Q: What surface does the binder cover on this target, a T9SS type A sorting domain-containing protein from Flavobacterium?

The target sequence: LSTNSFMTEALTVSPNPAQTHFTLSGGQAMHYTLYTLTGGWVSEGELTADSRTVSVVGLAPGVYLLALETEGLQQTVKVVVAP

The starting binder, a 94-residue minibinder: SQMQILQFLYVRVDALEYLINMVDNLDPKDPRRDSIMREVKKSMREIKIEIDRIDKIIKNNPGISDDVKDAFKELQKKFDKTDNLVKDYDAKNQ

Predicted starting complex, target first:
Amino acid sequence: LSTNSFMTEALTVSPNPAQTHFTLSGGQAMHYTLYTLTGGWVSEGELTADSRTVSVVGLAPGVYLLALETEGLQQTVKVVVAP
Amino acid sequence: SQMQILQFLYVRVDALEYLINMVDNLDPKDPRRDSIMREVKKSMREIKIEIDRIDKIIKNNPGISDDVKDAFKELQKKFDKTDNLVKDYDAKNQ
Repeated sequence: LSTNSFMTEALTVSPNPAQTHFTLSGGQAMHYTLYTLTGGWVSEGELTADSRTVSVVGLAPGVYLLALETEGLQQTVKVVVAP
Repeated sequence: SQMQILQFLYVRVDALEYLINMVDNLDPKDPRRDSIMREVKKSMREIKIEIDRIDKIIKNNPGISDDVKDAFKELQKKFDKTDNLVKDYDAKNQ
């Protein structure tokens, strides 16, 4: 049994790798911020129960960091953007 | 917060581990291998600086919670694993 205090198993993104978009699991409204691997800001927005898809069109292929936050919950998820 | 910073760094190191494994699976002649690994190494050096800074903060603040100390140990383990993967890659691909 693996325990990792950094990860929550409740929030994932799919598809990952993503070609045009990814969708966040769950239904809780959240603010997202997308960063490059080095921490550079890429984009941000709001996710709701009915709108949980983030476009990656126009982003260079590579690895990105998705920071998710809402009251009482903060999580970072790795997102791979494919060619 | 301290926990937020540690989580962000942990996910960054995890992303670097992913890149190393991906590069290892590329065609041995793929020219992207060298450029990606150069960026991985640069990022690892930057993260090491942050880890050393946090280590000093924790050592200078004995009242820091056990949860933060444990999370920092997990970050260090993840970093060391990933650093070893870089070294293994270099040894294999000389």

A: It covers target strands carrying Tyr35, Val63, Leu65, Gln74 to Lys78 and Val80, plus loop residues including Phe6, Leu37 and Thr38. Binder helix 1 makes most of the contacts, and helix 3 reaches the target's Phe6. All structures and outcomes here are computed, and none has been tested experimentally.

Q: What does Q4A+Q7H+V11T do to the binder?

A: Originally, Gln4 hydrogen-bonds to target Gln74, Gln7 meets target Phe6, Gln75 and the Thr76 backbone, and Val11 rests on target Thr76 and Lys78. The mutant is predicted to bind more tightly and becomes the baseline. Binder Ser1 takes over hydrogen bonding to Gln74, His7 keeps the backbone bond while lying against Thr76, and Thr11 adds target Val77. The fit along this strand may be closer, though no change can be credited alone.

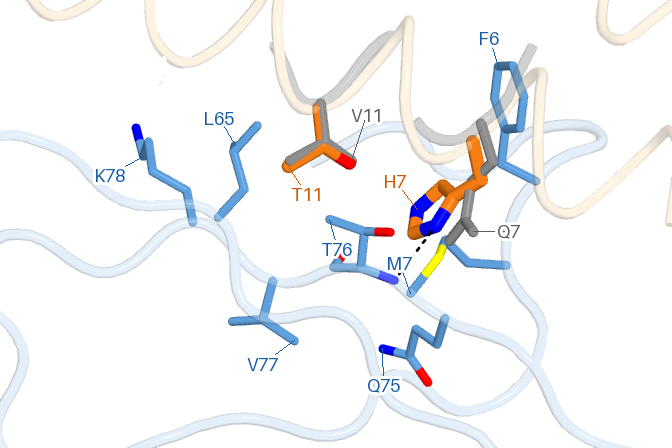
Q7H and V11T near target Phe6 and Gln75 to Lys78, with old side chains gray, new ones orange and target residues blue. Here and below, any dashes link polar atoms that lie close in one sampled model; some don't hold up in repeat predictions, and the text doesn't count them.

Q: What about A4S+F8K+L16E?

A: Ala4 touches target Gln74, Phe8 lies on target Tyr35, Leu65 and Thr76, and Leu16 meets target Leu37. The modelled interaction gets much weaker, with no reliable placement of the binder. Putting charges against these largely hydrophobic patches is a likely cause.

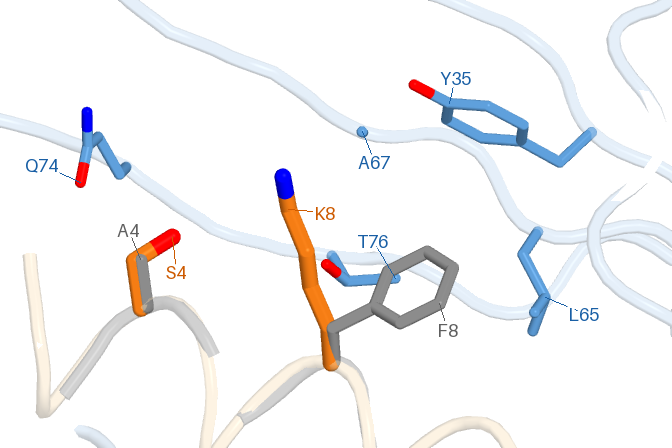
F8K and A4S, overlaid on the baseline pose, near target Tyr35, Leu65 and Gln74.

Q: And D14Q+Y18I?

A: Asp14 forms a salt bridge with target Lys78, and Tyr18 covers target Val63 and Val80. This is expected to be a far weaker binder, and its position becomes uncertain. Losing the charge pair, the broad ring or both could explain it.

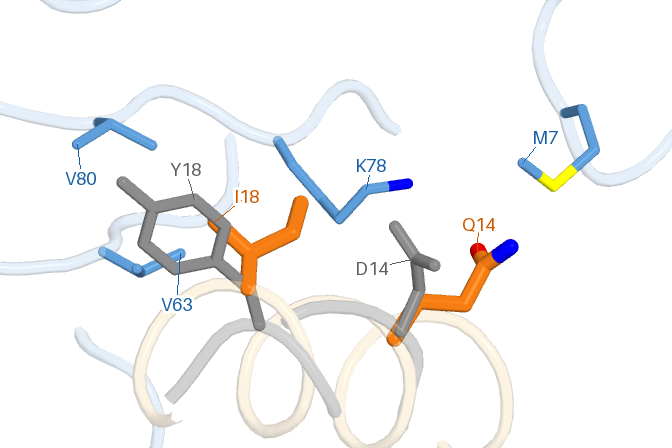
Y18I and D14Q beside target Val63, Lys78 and Val80.

Q: How does L19F fare?

A: Leu19 sits against target Leu37 and Val63. The change is expected to reduce affinity sharply. No dependable pose emerges, perhaps because a rigid ring is too bulky here.

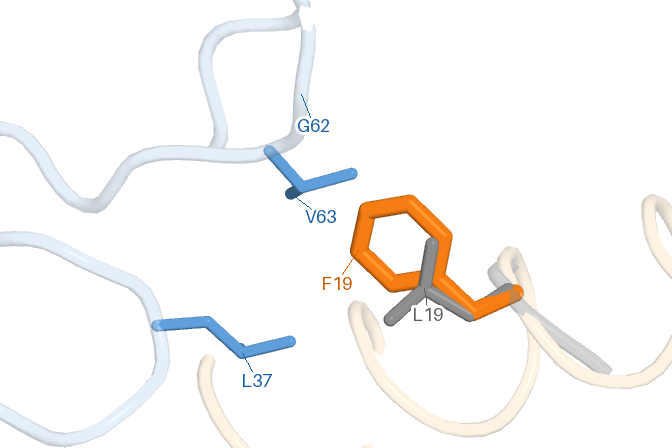
L19F, overlaid on the baseline pose, near target Leu37 and Val63.

Q: And L19M+A71G+L75I?

A: Besides those Leu19 contacts, Ala71 rests on target Phe6, which Leu75 only grazes. Predicted binding is about the same, so the baseline stays. Flexible Met19 keeps both of leucine's partners, and Ile75 moves against Phe6 as Gly71 recedes, possibly compensating. Binder Thr11 loses target Val77, and Arg12 loses its bond to the target's Thr38 backbone.

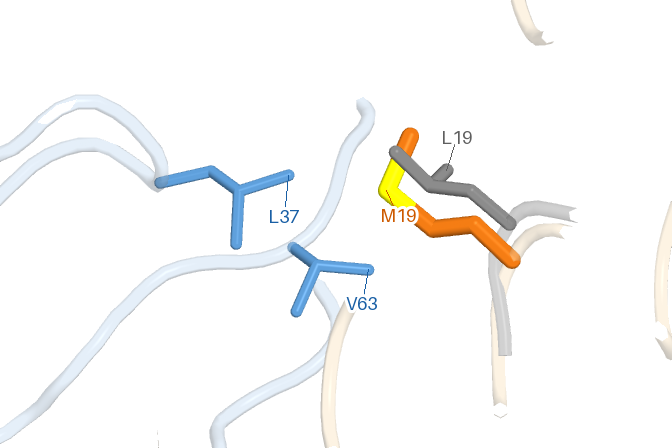
L19M beside target Leu37 and Val63.

Q: What happens with H7L+A71F?

A: Both positions touch target Phe6, and His7 also contacts target Gln75 and bonds to the Thr76 backbone. The mutant is predicted to bind far more weakly, without a trustworthy pose. Leucine's side chain cannot hydrogen-bond, and phenylalanine may crowd Phe6.

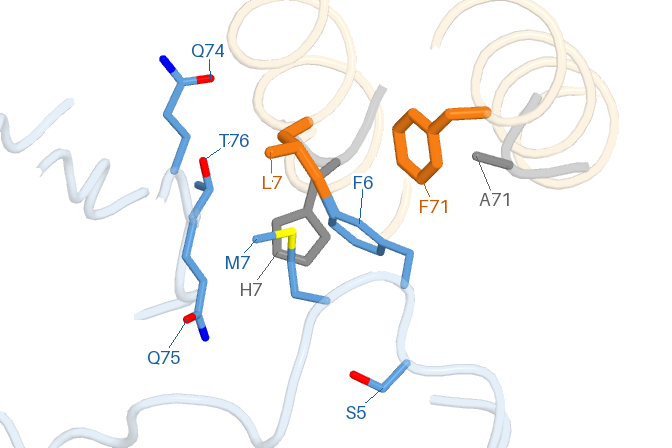
H7L and A71F around target Phe6, Gln75 and Thr76.

Q: What of F8M+R12F+A15P?

A: Phe8 covers target Tyr35, Leu65 and Thr76. Arg12 touches target Leu65 and bonds to the Leu37 and Thr38 backbone, while Ala15 meets target Lys78. Expected affinity falls steeply, and the binder cannot be placed with confidence. Proline may disrupt helix 1, although the other changes could contribute.

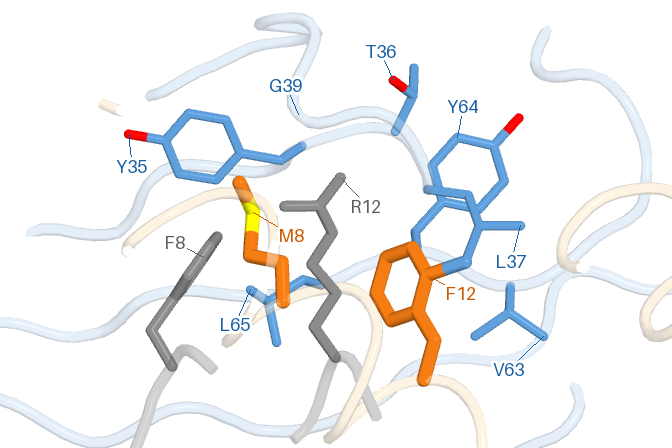
R12F and F8M near target Tyr35, Leu37 and Leu65.

Q: And Y10I+D14A+S43A?

A: Tyr10 lies against target Phe6, Asp14 pairs with target Lys78, and Ser43 brushes target Thr38. The modelled interaction weakens greatly, leaving the pose unresolved. The missing ring and salt bridge seem likelier causes than the peripheral serine.

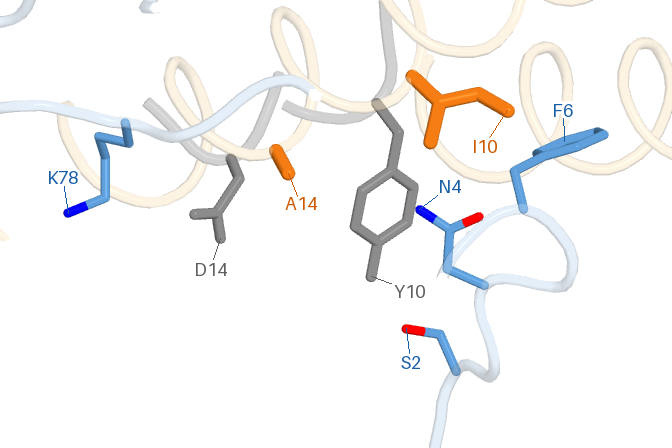
Y10I and D14A near target Phe6 and Lys78.

Q: What does L16V do?

A: Leu16 contacts target Leu37. This mutant is expected to be a much stronger binder and is the new baseline. Val16 touches the same residue, so the contacts do not explain the gain. A shorter hydrophobic side chain may let the helix seat better.

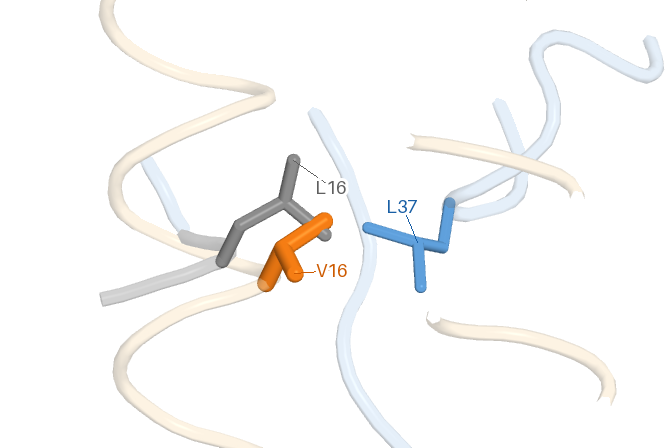
L16V beside target Leu37.

Q: How about E39L+I54T+D70K?

A: Glu39, in helix 2, skims target Leu37 and Thr38, while Ile54 and Asp70 have no lasting target contact. The combination is expected to enhance affinity and is carried forward. Leu39 settles against Leu37, plausibly a better match than a carboxylate, though its effect is not isolated. Thr54 stays clear of the target, and Lys70 grazes target Ser5. Binder Glu74 gains target Asn4 and a bond to the Ser5 backbone, Thr11 gains target Leu65, and His7 packs less against target Thr76.

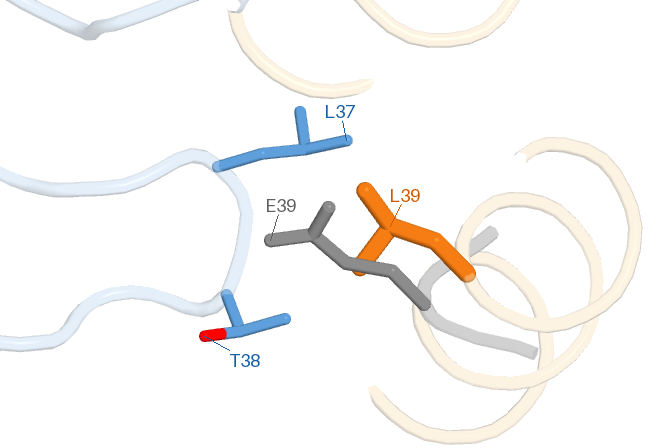
E39L near target Leu37 and Thr38.

Q: And Y10E?

A: Tyr10 now hydrogen-bonds to target Asn4 as well as touching Phe6. Binding is predicted to be much weaker. Glu10 holds no stable contact, binder Leu6 and Ala71 lose target Phe6, and Asp14 loses its salt bridge, despite added contacts with target Thr76. The ring probably helps organize this part of the interface.

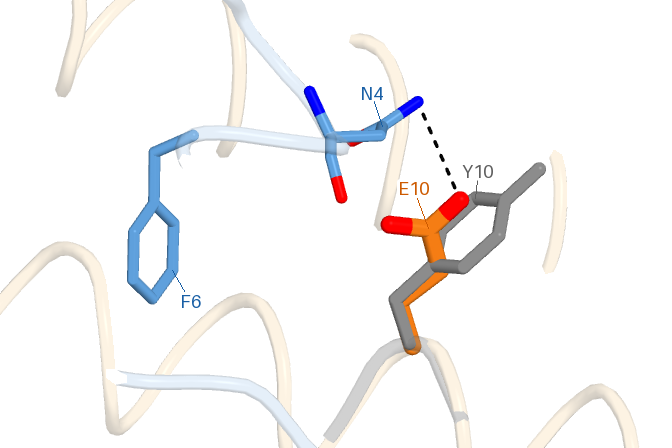
Y10E near target Asn4 and Phe6.

Q: What comes of A15G+K41H?

A: Ala15 touches target Val63 and Lys78, and Lys41 has no consistent partner on the target. The modelled interaction gets stronger, making this the baseline. Gly15 only brushes that surface, His41 stays away, and binder Ser43 loses target Leu37. The contacts offer no clear explanation, and either change could be responsible.

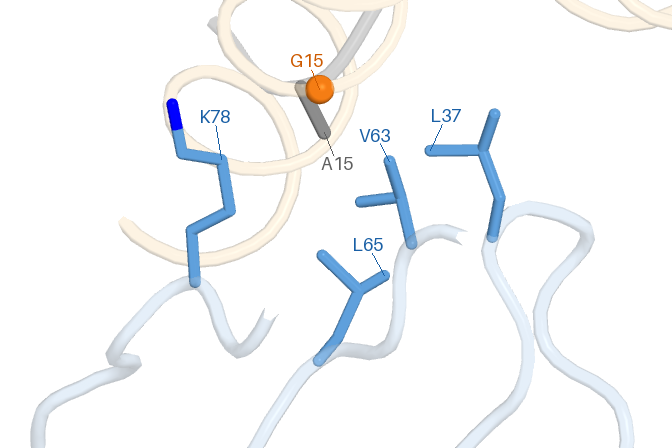
A15G near target Leu37, Val63, Leu65 and Lys78.

Q: And N21R+R38A?

A: Neither binder residue keeps contact with the target. Expected affinity hardly moves, and the baseline stands. The replacements also stay off the target, which probably explains it.

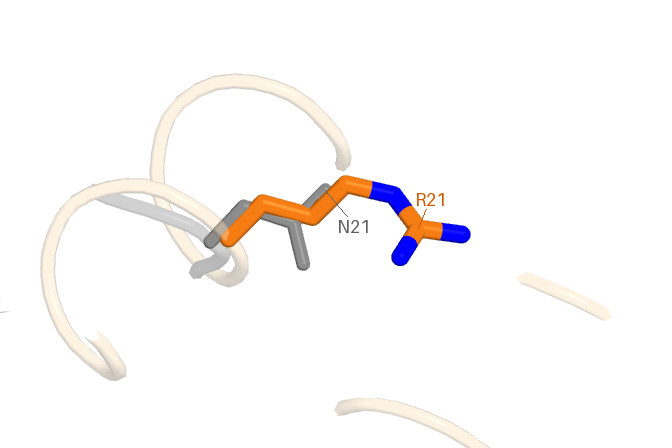
N21R, with no target residue close enough to draw.

Q: What about N60D?

A: Asn60, in helix 2, lies outside the interface. The mutant is predicted to bind about as well and is not kept. Asp60 likewise finds no target partner for its charge.

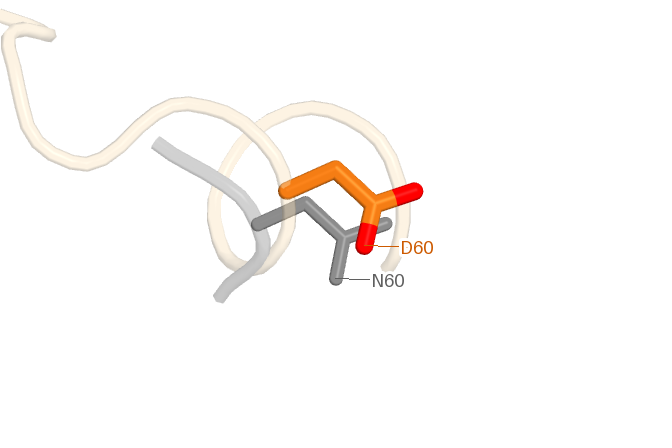
N60D, with no target residue within drawing range.

Q: How does T11D fare?

A: Thr11 nestles among target Leu65, Thr76, Val77 and Lys78. This is expected to be a far weaker binder, with no credible pose. Valine and threonine both fit here, so burying a charge probably costs more than nearby Lys78 can repay.

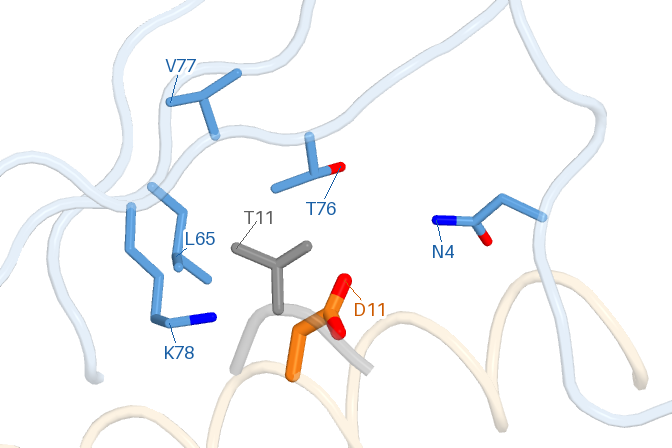
T11D among target Leu65, Thr76, Val77 and Lys78.

Q: And R12S+E46I+K81E?

A: Arg12 bonds to the target's Leu37 backbone and touches Thr38 and Leu65. Glu46 just reaches target Thr38, and Lys81 makes no regular target contact. The modelled interaction is essentially unchanged, so the baseline remains. Ser12 loses the bond and Glu81 stays clear, but binder Ile46 and Lys42 meet Thr38 and Ser43 regains Leu37, perhaps offsetting the loss.

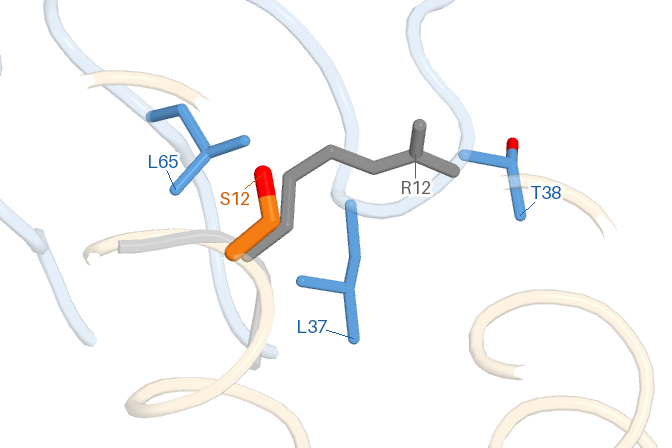
R12S near target Leu37, Thr38 and Leu65.

Q: What does D34K do?

A: Asp34, in helix 2, does not engage the target. Predicted affinity stays level, and the change is not adopted. Lys34 makes no lasting contact either, so the charge reversal apparently matters little.

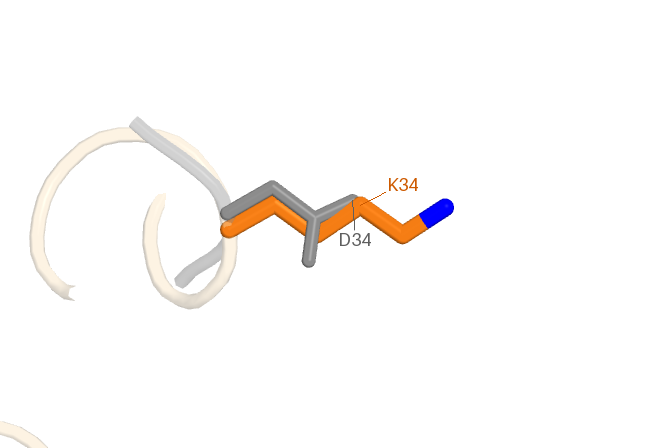
D34K, with no target residue near enough to show.

Q: Which design is best overall?

A: The baseline carrying Q4A+Q7H+V11T+A15G+L16V+E39L+K41H+I54T+D70K, which has a confidently modelled interface and is predicted to bind far more tightly than the start.

Its sequence: SQMAILHFLYTRVDGVEYLINMVDNLDPKDPRRDSIMRLVHKSMREIKIEIDRTDKIIKNNPGISDDVKKAFKELQKKFDKTDNLVKDYDAKNQ

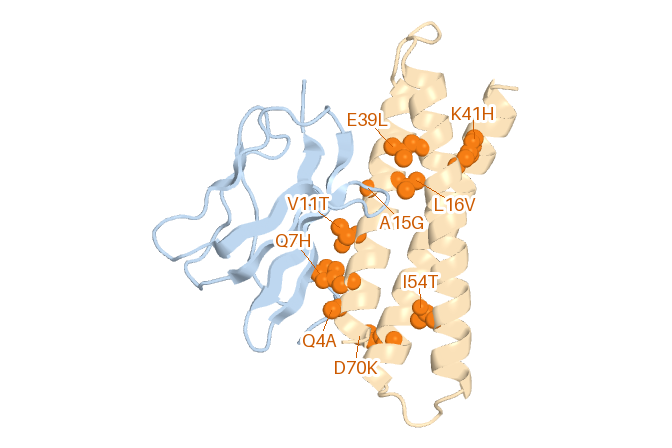
The final complex, with the target pale blue, the binder pale orange and side chains that differ from the start as orange spheres.

Q: What does this target want from a binder?

A: The predictions favor a closely fitted helix 1. The clearest preferences, from single changes, are binder Tyr10 against target Phe6, a small uncharged residue at position 11, valine over leucine at 16 beside target Leu37, and leucine over phenylalanine at 19 beside target Val63.

Combined changes give less certain support for a hydrogen-bonding residue at binder position 7, facing the target's Thr76 backbone, and for aromatics at 8 and 18, covering target Tyr35 and Leu65, and Val63 and Val80, respectively. They also suggest keeping binder Asp14 opposite target Lys78, small residues at 15 and 71, and Leu39 against target Leu37. Binder Arg12 seems replaceable when helix 2 adds contacts.

The predictions argue against acidic residues at binder positions 10 and 11 and a ring at 19, and probably against charges at 8 and 16 or proline within helix 1.